Side-chain replacements in a minibinder against a prohead protease

The target was a prohead protease from Eubacteriales, possibly a single domain of it: MISQLKKDLNDETITSICNKIFYYIKPEQEKADTYIEYRILTERESDFAGNKNLTETYYLQVDIFSYGNYKKLAQTVKNTLKSKGYISLSTDGDLYEEDTKLYHKIMRFSYKKFI

The starting design was a minibinder of 68 residues: MSERLKRILAELKRAGFVSLIQPIGEETAVDLFLPGKFDRPQVDVLVRSDEEVERVVEEFAEKYLAQQ

The site lay across the target's strands and adjoining loops, mixing nonpolar surface, such as L95 and Y59, with charged residues, including E37, R39, R44 and R108. The binder faced it with three strands and their loops. All complexes were modeled, and every binding outcome is a prediction drawn from them, not a measurement. Each variant was made from the running best, and its replacements were carried forward only if it was predicted to bind better.

The first variant changed L to Y at position 20 and L to S at position 46, and was predicted to bind far worse. The binder's L20, on the first strand, had grazed target T91, D92, I106 and R108, while its L46, on the third, rested against target T42. Tyrosine may have crowded the interface, or serine may have given up useful packing, but the variant could not be placed reliably on the target.

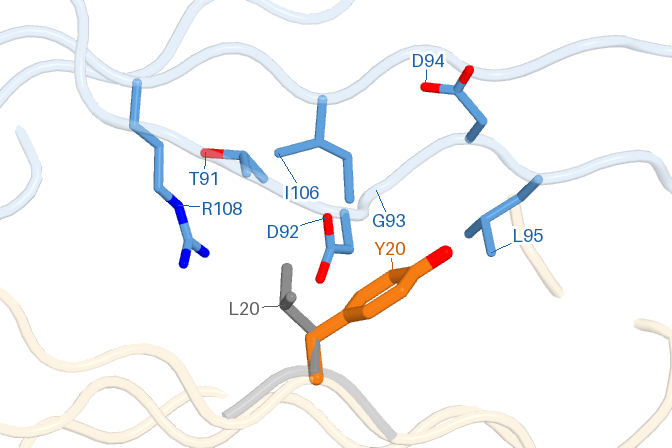
L to Y at position 20, overlaid on the earlier pose, with the old side chain gray, the new one orange, and target residues including T91, D92 and I106 blue. Here and below, any dashes link polar atoms that lie close in one sampled model; some don't hold up in repeat predictions, and the text doesn't count them.

Replacing E with K at position 26 and A with I at position 29 gave a predicted loss. The binder's loop residue E26 had formed a salt bridge with target R44, and its A29, on the second strand, just reached target R108. Lysine would turn that attraction into repulsion, a plausible cost, although the new arrangement was uncertain.

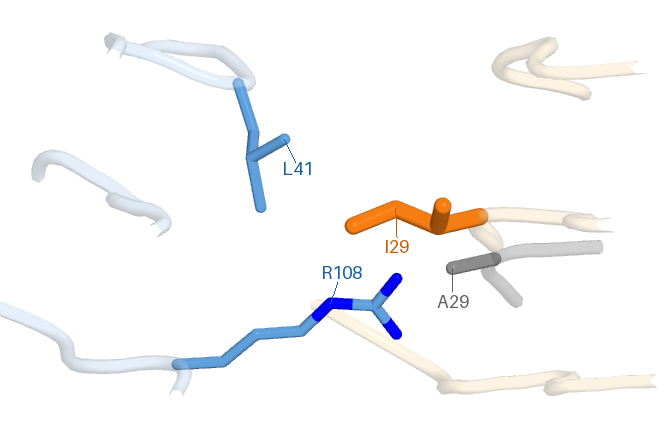
A to I at position 29, beside target L41 and R108.

V to I at position 18, with Q to T at position 22, was expected to hurt greatly. On the binder's first strand, V18 had leaned on target L95, and Q22 had hydrogen-bonded to target R108 and the backbone of S90. No dependable pose emerged, but threonine was perhaps too short to reach both partners.

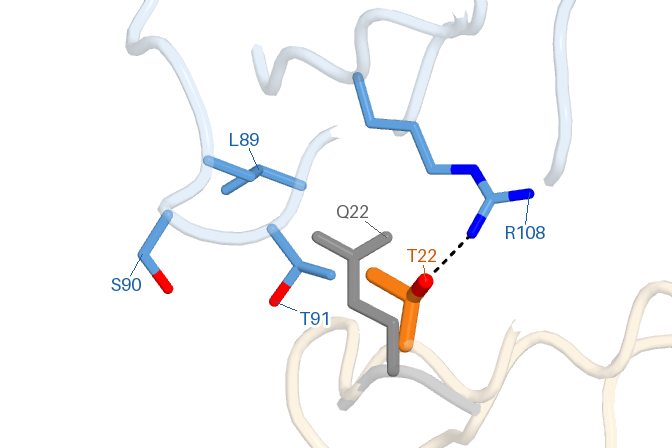
Q to T at position 22, near target S90, T91 and R108.

Next came G to N at position 36 and R to M at position 40, a large predicted loss. Both sat in a binder loop, where G36 had brushed target E97, and R40 had lain against target I25 and paired with E37. Methionine keeps a long nonpolar chain but cannot form a salt bridge, which may explain the result, though the model left the new contacts unresolved.

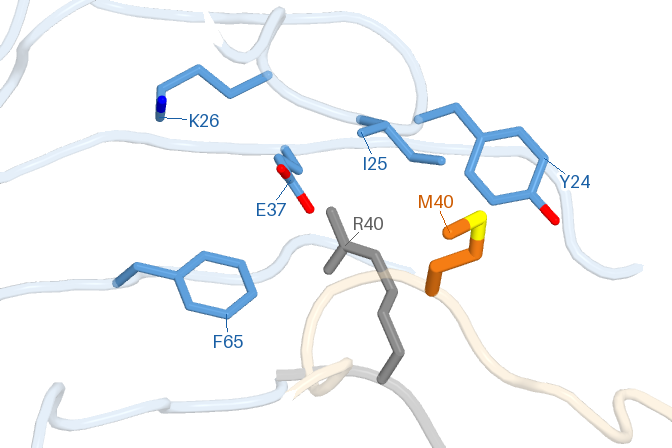
R to M at position 40, with target I25, E37 and F65.

With V to R at position 18 and F to N at position 38, predicted binding stayed about the same, and the starting design remained the running best. The binder's V18 and loop residue F38 had both covered target L95, with F38 also meeting Y96 and making a backbone hydrogen bond to H104. Their successors made only glancing contact, and binder F33 left target L95 too. However, binder L20 settled against target I106, and binder I24 against target L41, so new packing may have offset the old.

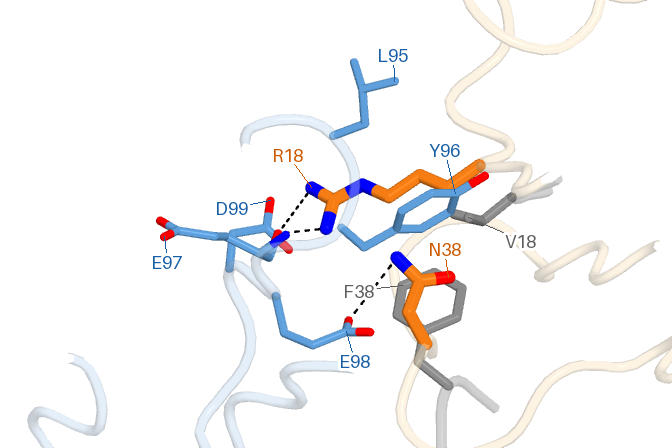
F to N at position 38 and V to R at position 18, by target L95, Y96 and E97.

A variant carrying F to M at position 33 and F to R at position 38 was predicted to bind much worse. It removed both binder rings from target L95 and had no trustworthy pose. The previous variant had tolerated losing those contacts, so their absence alone did not explain this result.

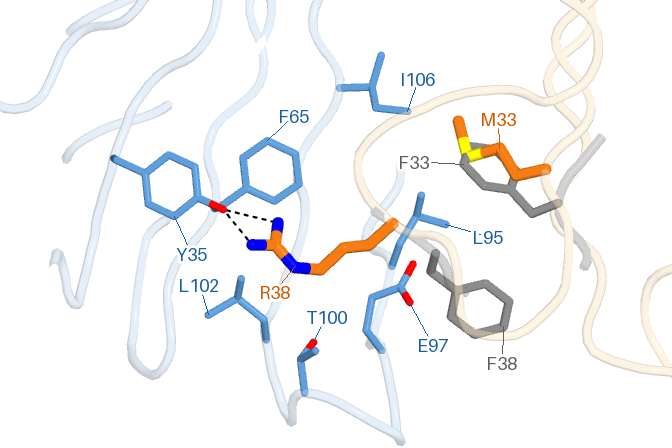
F to R at position 38 and F to M at position 33, among target Y35, L95, E97 and I106.

E to Q at position 27 and A to V at position 29 brought a large predicted gain. On the binder's second strand, Q27 gave up a salt bridge to target R44 and only skimmed T42, while V29 pressed against target R108, which alanine had scarcely reached. Valine plausibly suited the nonpolar stem of that arginine. Elsewhere, binder L20 gained packing against target D92, and binder D39 a backbone hydrogen bond to target E97. Neither replacement could be credited alone, and both passed into the running best.

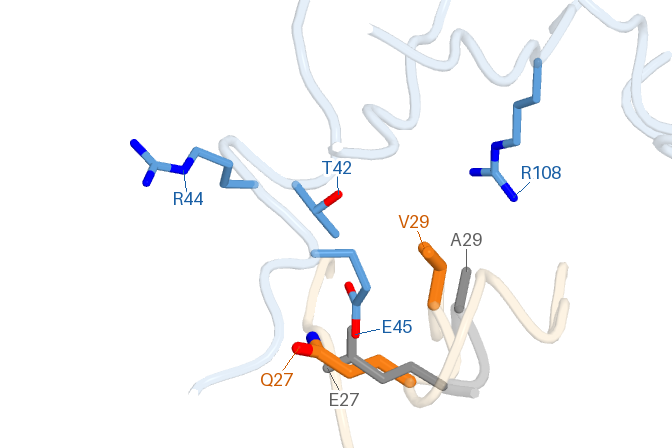
E to Q at position 27 and A to V at position 29, with target T42, R44, E45 and R108.

On that background, V to F at position 18 and R to Y at position 40 were expected to hurt severely. The first put a bulky ring where valine had met target L95, and the second removed the charge that paired with target E37. Either could have mattered, and the complex was too uncertain to tell.

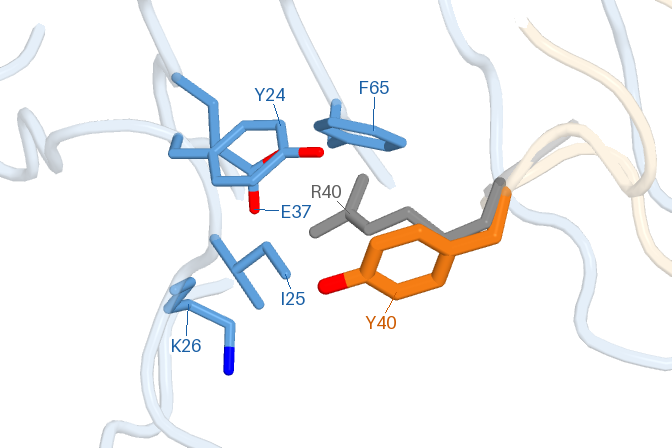
R to Y at position 40, superimposed on the earlier pose near target I25 and E37.

Changing I to L at position 24 and V to W at position 29 produced a steep predicted loss. Binder I24, on the first strand, had rested on target Y59, and binder V29 on target R108. The variant found no convincing placement. Tryptophan may have overfilled the space that valine occupied, though leucine's different branching could also have spoiled the fit.

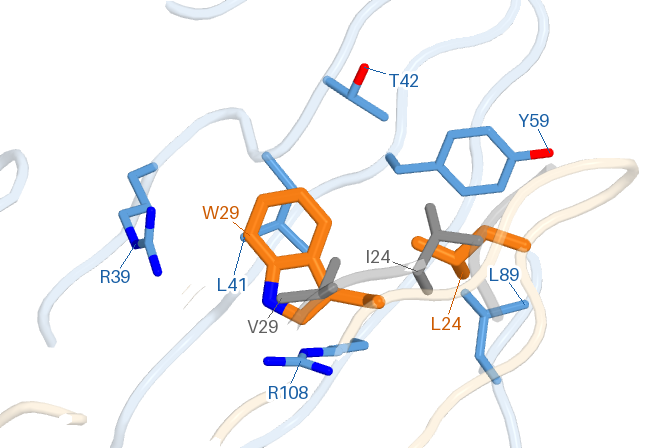
I to L at position 24 and V to W at position 29, near target L41, Y59 and R108.

The variant with Q to N at position 27 and F to L at position 33 was predicted to bind far worse. Of these second-strand residues, Q27 had hardly engaged the target, whereas F33 had lain against target L95. Shrinking that nonpolar contact seemed the likelier cost, with no reliable structure to confirm it.

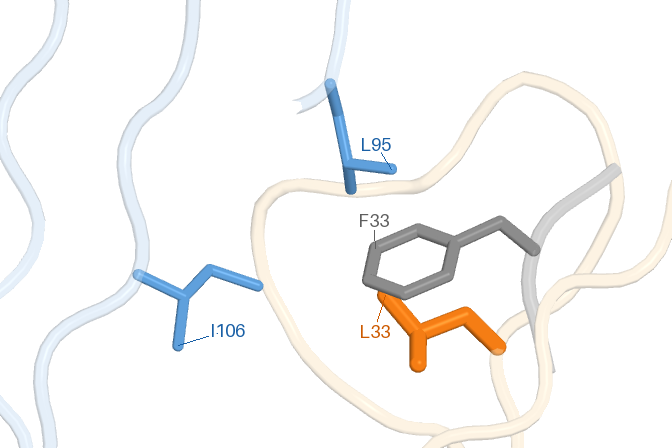
F to L at position 33, beside target L95 and I106.

E to D at position 26, paired with R to Y at position 40, was a large predicted loss. Binder E26 had no lasting target contact in the running best, and aspartate preserved its charge. Although the pose was unresolved, suspicion therefore fell on losing the salt bridge from binder R40 to target E37.

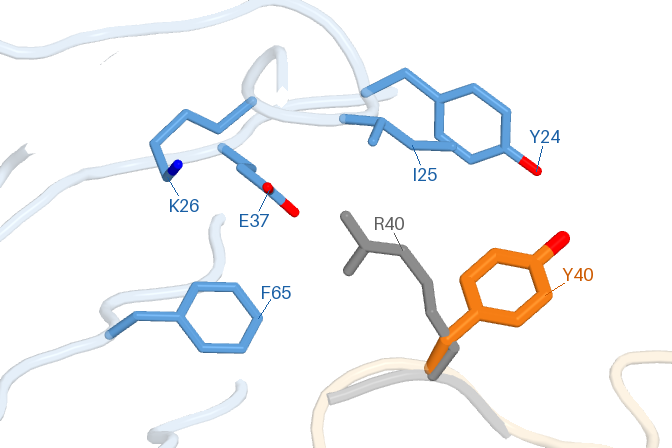
R to Y at position 40, laid over the earlier pose with target Y24, I25 and E37.

Q to Y at position 22 and K to R at position 37 were expected to hurt badly. By then binder Q22 hydrogen-bonded to target S90, T91 and R108, while the binder's loop residue K37 only grazed target E97. The new contacts were unclear, but a rigid ring probably could not reproduce the bonds of a flexible amide, which both donates and accepts them.

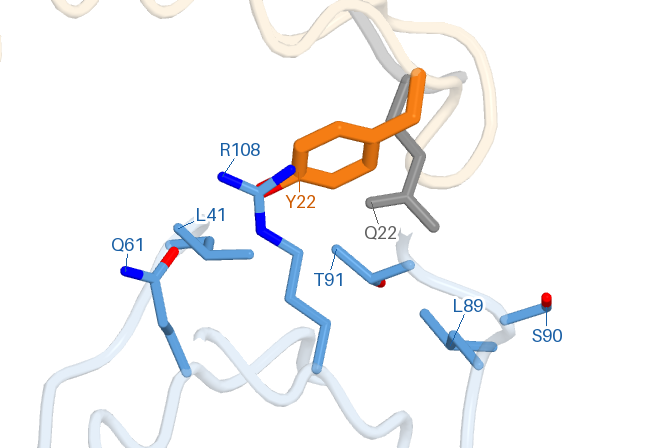
Q to Y at position 22, overlaid on the earlier pose by target S90, T91 and R108.

After E to K at position 26 and R to N at position 40, the design was predicted to bind much worse. No settled pose was available. Binder E26 had no steady contact to lose, but the short, neutral N40 seemed unlikely to replace arginine against either target I25 or E37.

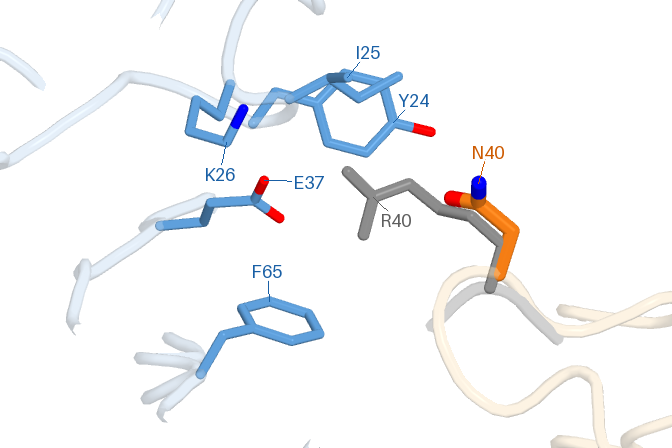
R to N at position 40, placed on the earlier pose near target I25, E37 and F65.

L to H at position 20 and G to W at position 25 led to a heavy predicted loss. Binder L20 had fitted against target T91 and D92, and binder G25, in a loop, lightly met target Y59. Histidine added polarity at a packing position, and tryptophan added bulk where the loop may have needed flexibility. Without a credible pose, both explanations stayed tentative.

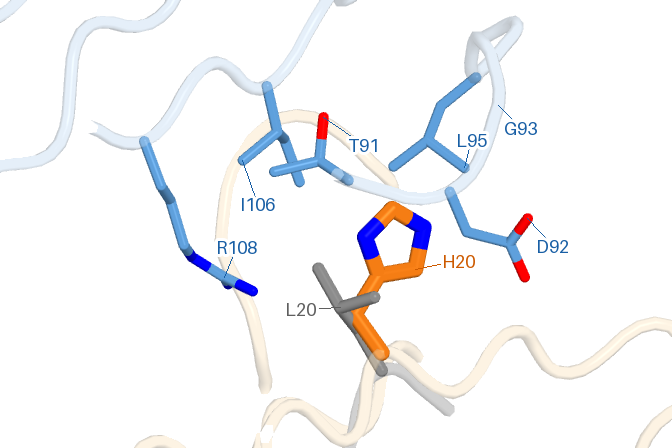
L to H at position 20, among target T91, D92, I106 and R108.

Combining Q to D at position 22 with G to L at position 25 was expected to hurt greatly. Aspartate might seem a natural partner for target R108, but it is shorter than glutamine and its side chain cannot donate a hydrogen bond to the backbone of target S90. Leucine may also have strained the loop near target Y59. The model gave no firm view of either.

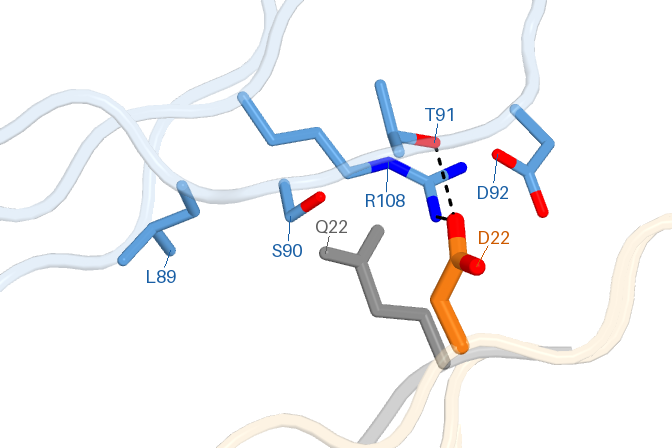
Q to D at position 22, with target S90, T91, D92 and R108.

V to L at position 18 and L to F at position 20 yielded a design predicted to bind far worse. Both stayed nonpolar but grew, where the originals had fitted against target L95 and against T91 and D92, respectively. The placement was uncertain, yet the result suggested that shape mattered along this strand as well as hydrophobicity.

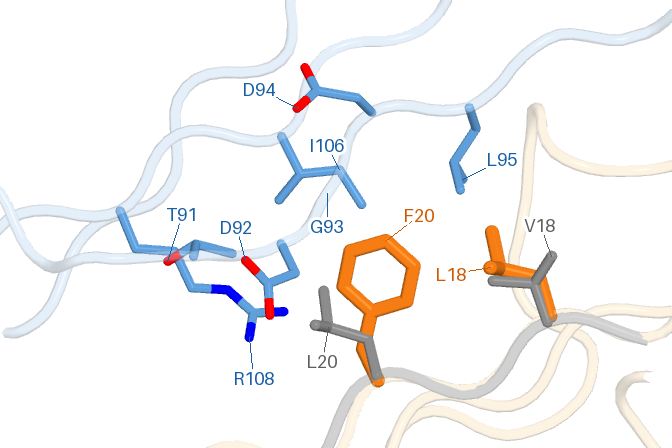
L to F at position 20 and V to L at position 18, superimposed on the earlier pose near target T91, D92 and L95.

E to R at position 26 and D to K at position 39 gave a predicted gain. Where glutamate had been idle, binder R26 formed a salt bridge with target D47, hydrogen-bonded to the backbone of S46, and met E45 through packing and a backbone hydrogen bond. In the other loop, binder D39 had sat near the like charge of target E97. Lysine removed that repulsion, kept the backbone bond to E97, lay along target F65 and L102, and hydrogen-bonded to Y35. Better charge matching in either loop may have contributed, and both replacements joined the running best.

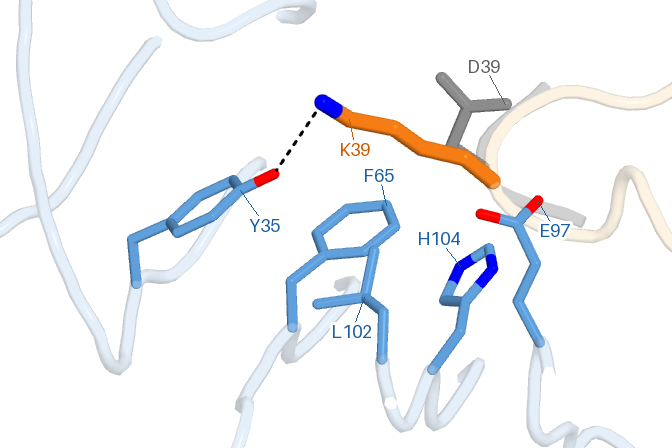
D to K at position 39, with target Y35, F65, E97 and L102.

G to P at position 25 and Q to E at position 27 were expected to hurt. Proline sat more firmly on target Y59, and glutamate restored the salt bridge to target R44. However, binder Q22 traded its hydrogen bond to target R108 for packing and stopped resting on T91. Binder R26 lost its backbone bond to target E45, and binder R48 approached the like charge of target R44. These costs apparently outweighed the local additions.

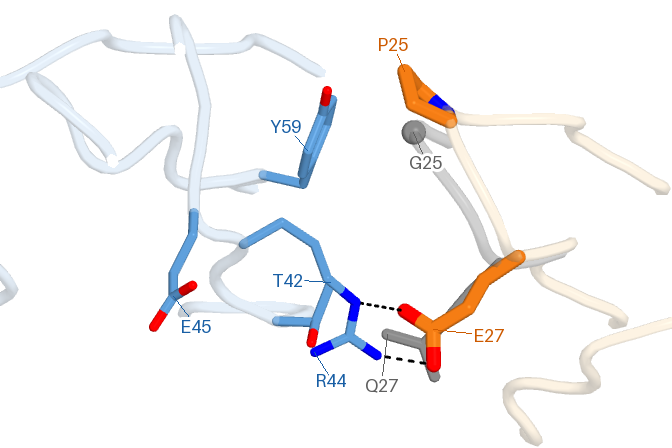
Q to E at position 27 and G to P at position 25, near target R44, E45 and Y59.

Q to F at position 22 with F to Y at position 33 was a large predicted loss. Binder Y33 still covered target L95, but binder F22 merely leaned on target R108, without glutamine's hydrogen bonds. Binder V29 also lost its packing against target R108, as did binder R26 against target E45. The contacts pointed toward position 22, though they did not isolate it.

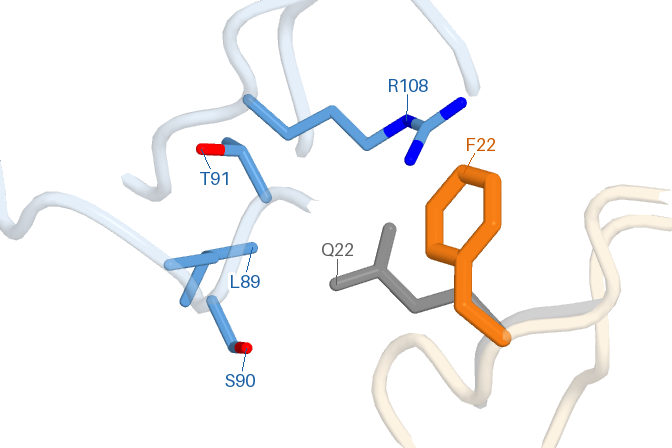
Q to F at position 22, beside target L89, S90, T91 and R108.

The best design overall carried R26, Q27, V29 and K39, had a confidently modeled interface, and was predicted to bind far better than the start: MSERLKRILAELKRAGFVSLIQPIGRQTVVDLFLPGKFKRPQVDVLVRSDEEVERVVEEFAEKYLAQQ

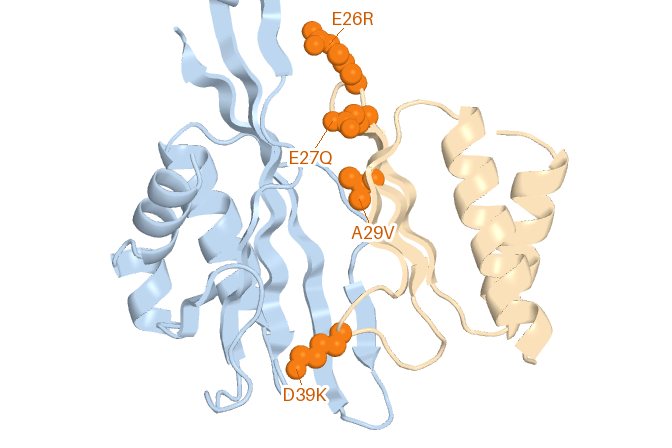
The whole final complex, with the target pale blue, the binder pale orange, and side chains that differ from the start as orange spheres.

For this target, the predictions favored moderately sized nonpolar side chains on the binder's strands: L20 against target D92, I24 against Y59, V29 against R108 and L46 against T42. The binder's V18, F33 and F38 covered target L95, although one variant exchanged that packing without a clear cost. Among polar residues, they favored binder Q22 for its hydrogen bonds to target S90, T91 and R108, and a neutral Q27. Binder D31 and D44 paired with target R108 and R39, respectively, but were never varied.

In the binder's loops, the predictions favored long, positive side chains able to pack as well as bond: R26 near target D47, K39 near target E97 and F65, and R40 between target I25 and E37. They disfavored variants that replaced binder Q22, G25 or R40, or put rings at positions 20 or 29. Because replacements always came in pairs, each preference for a single position remained an inference.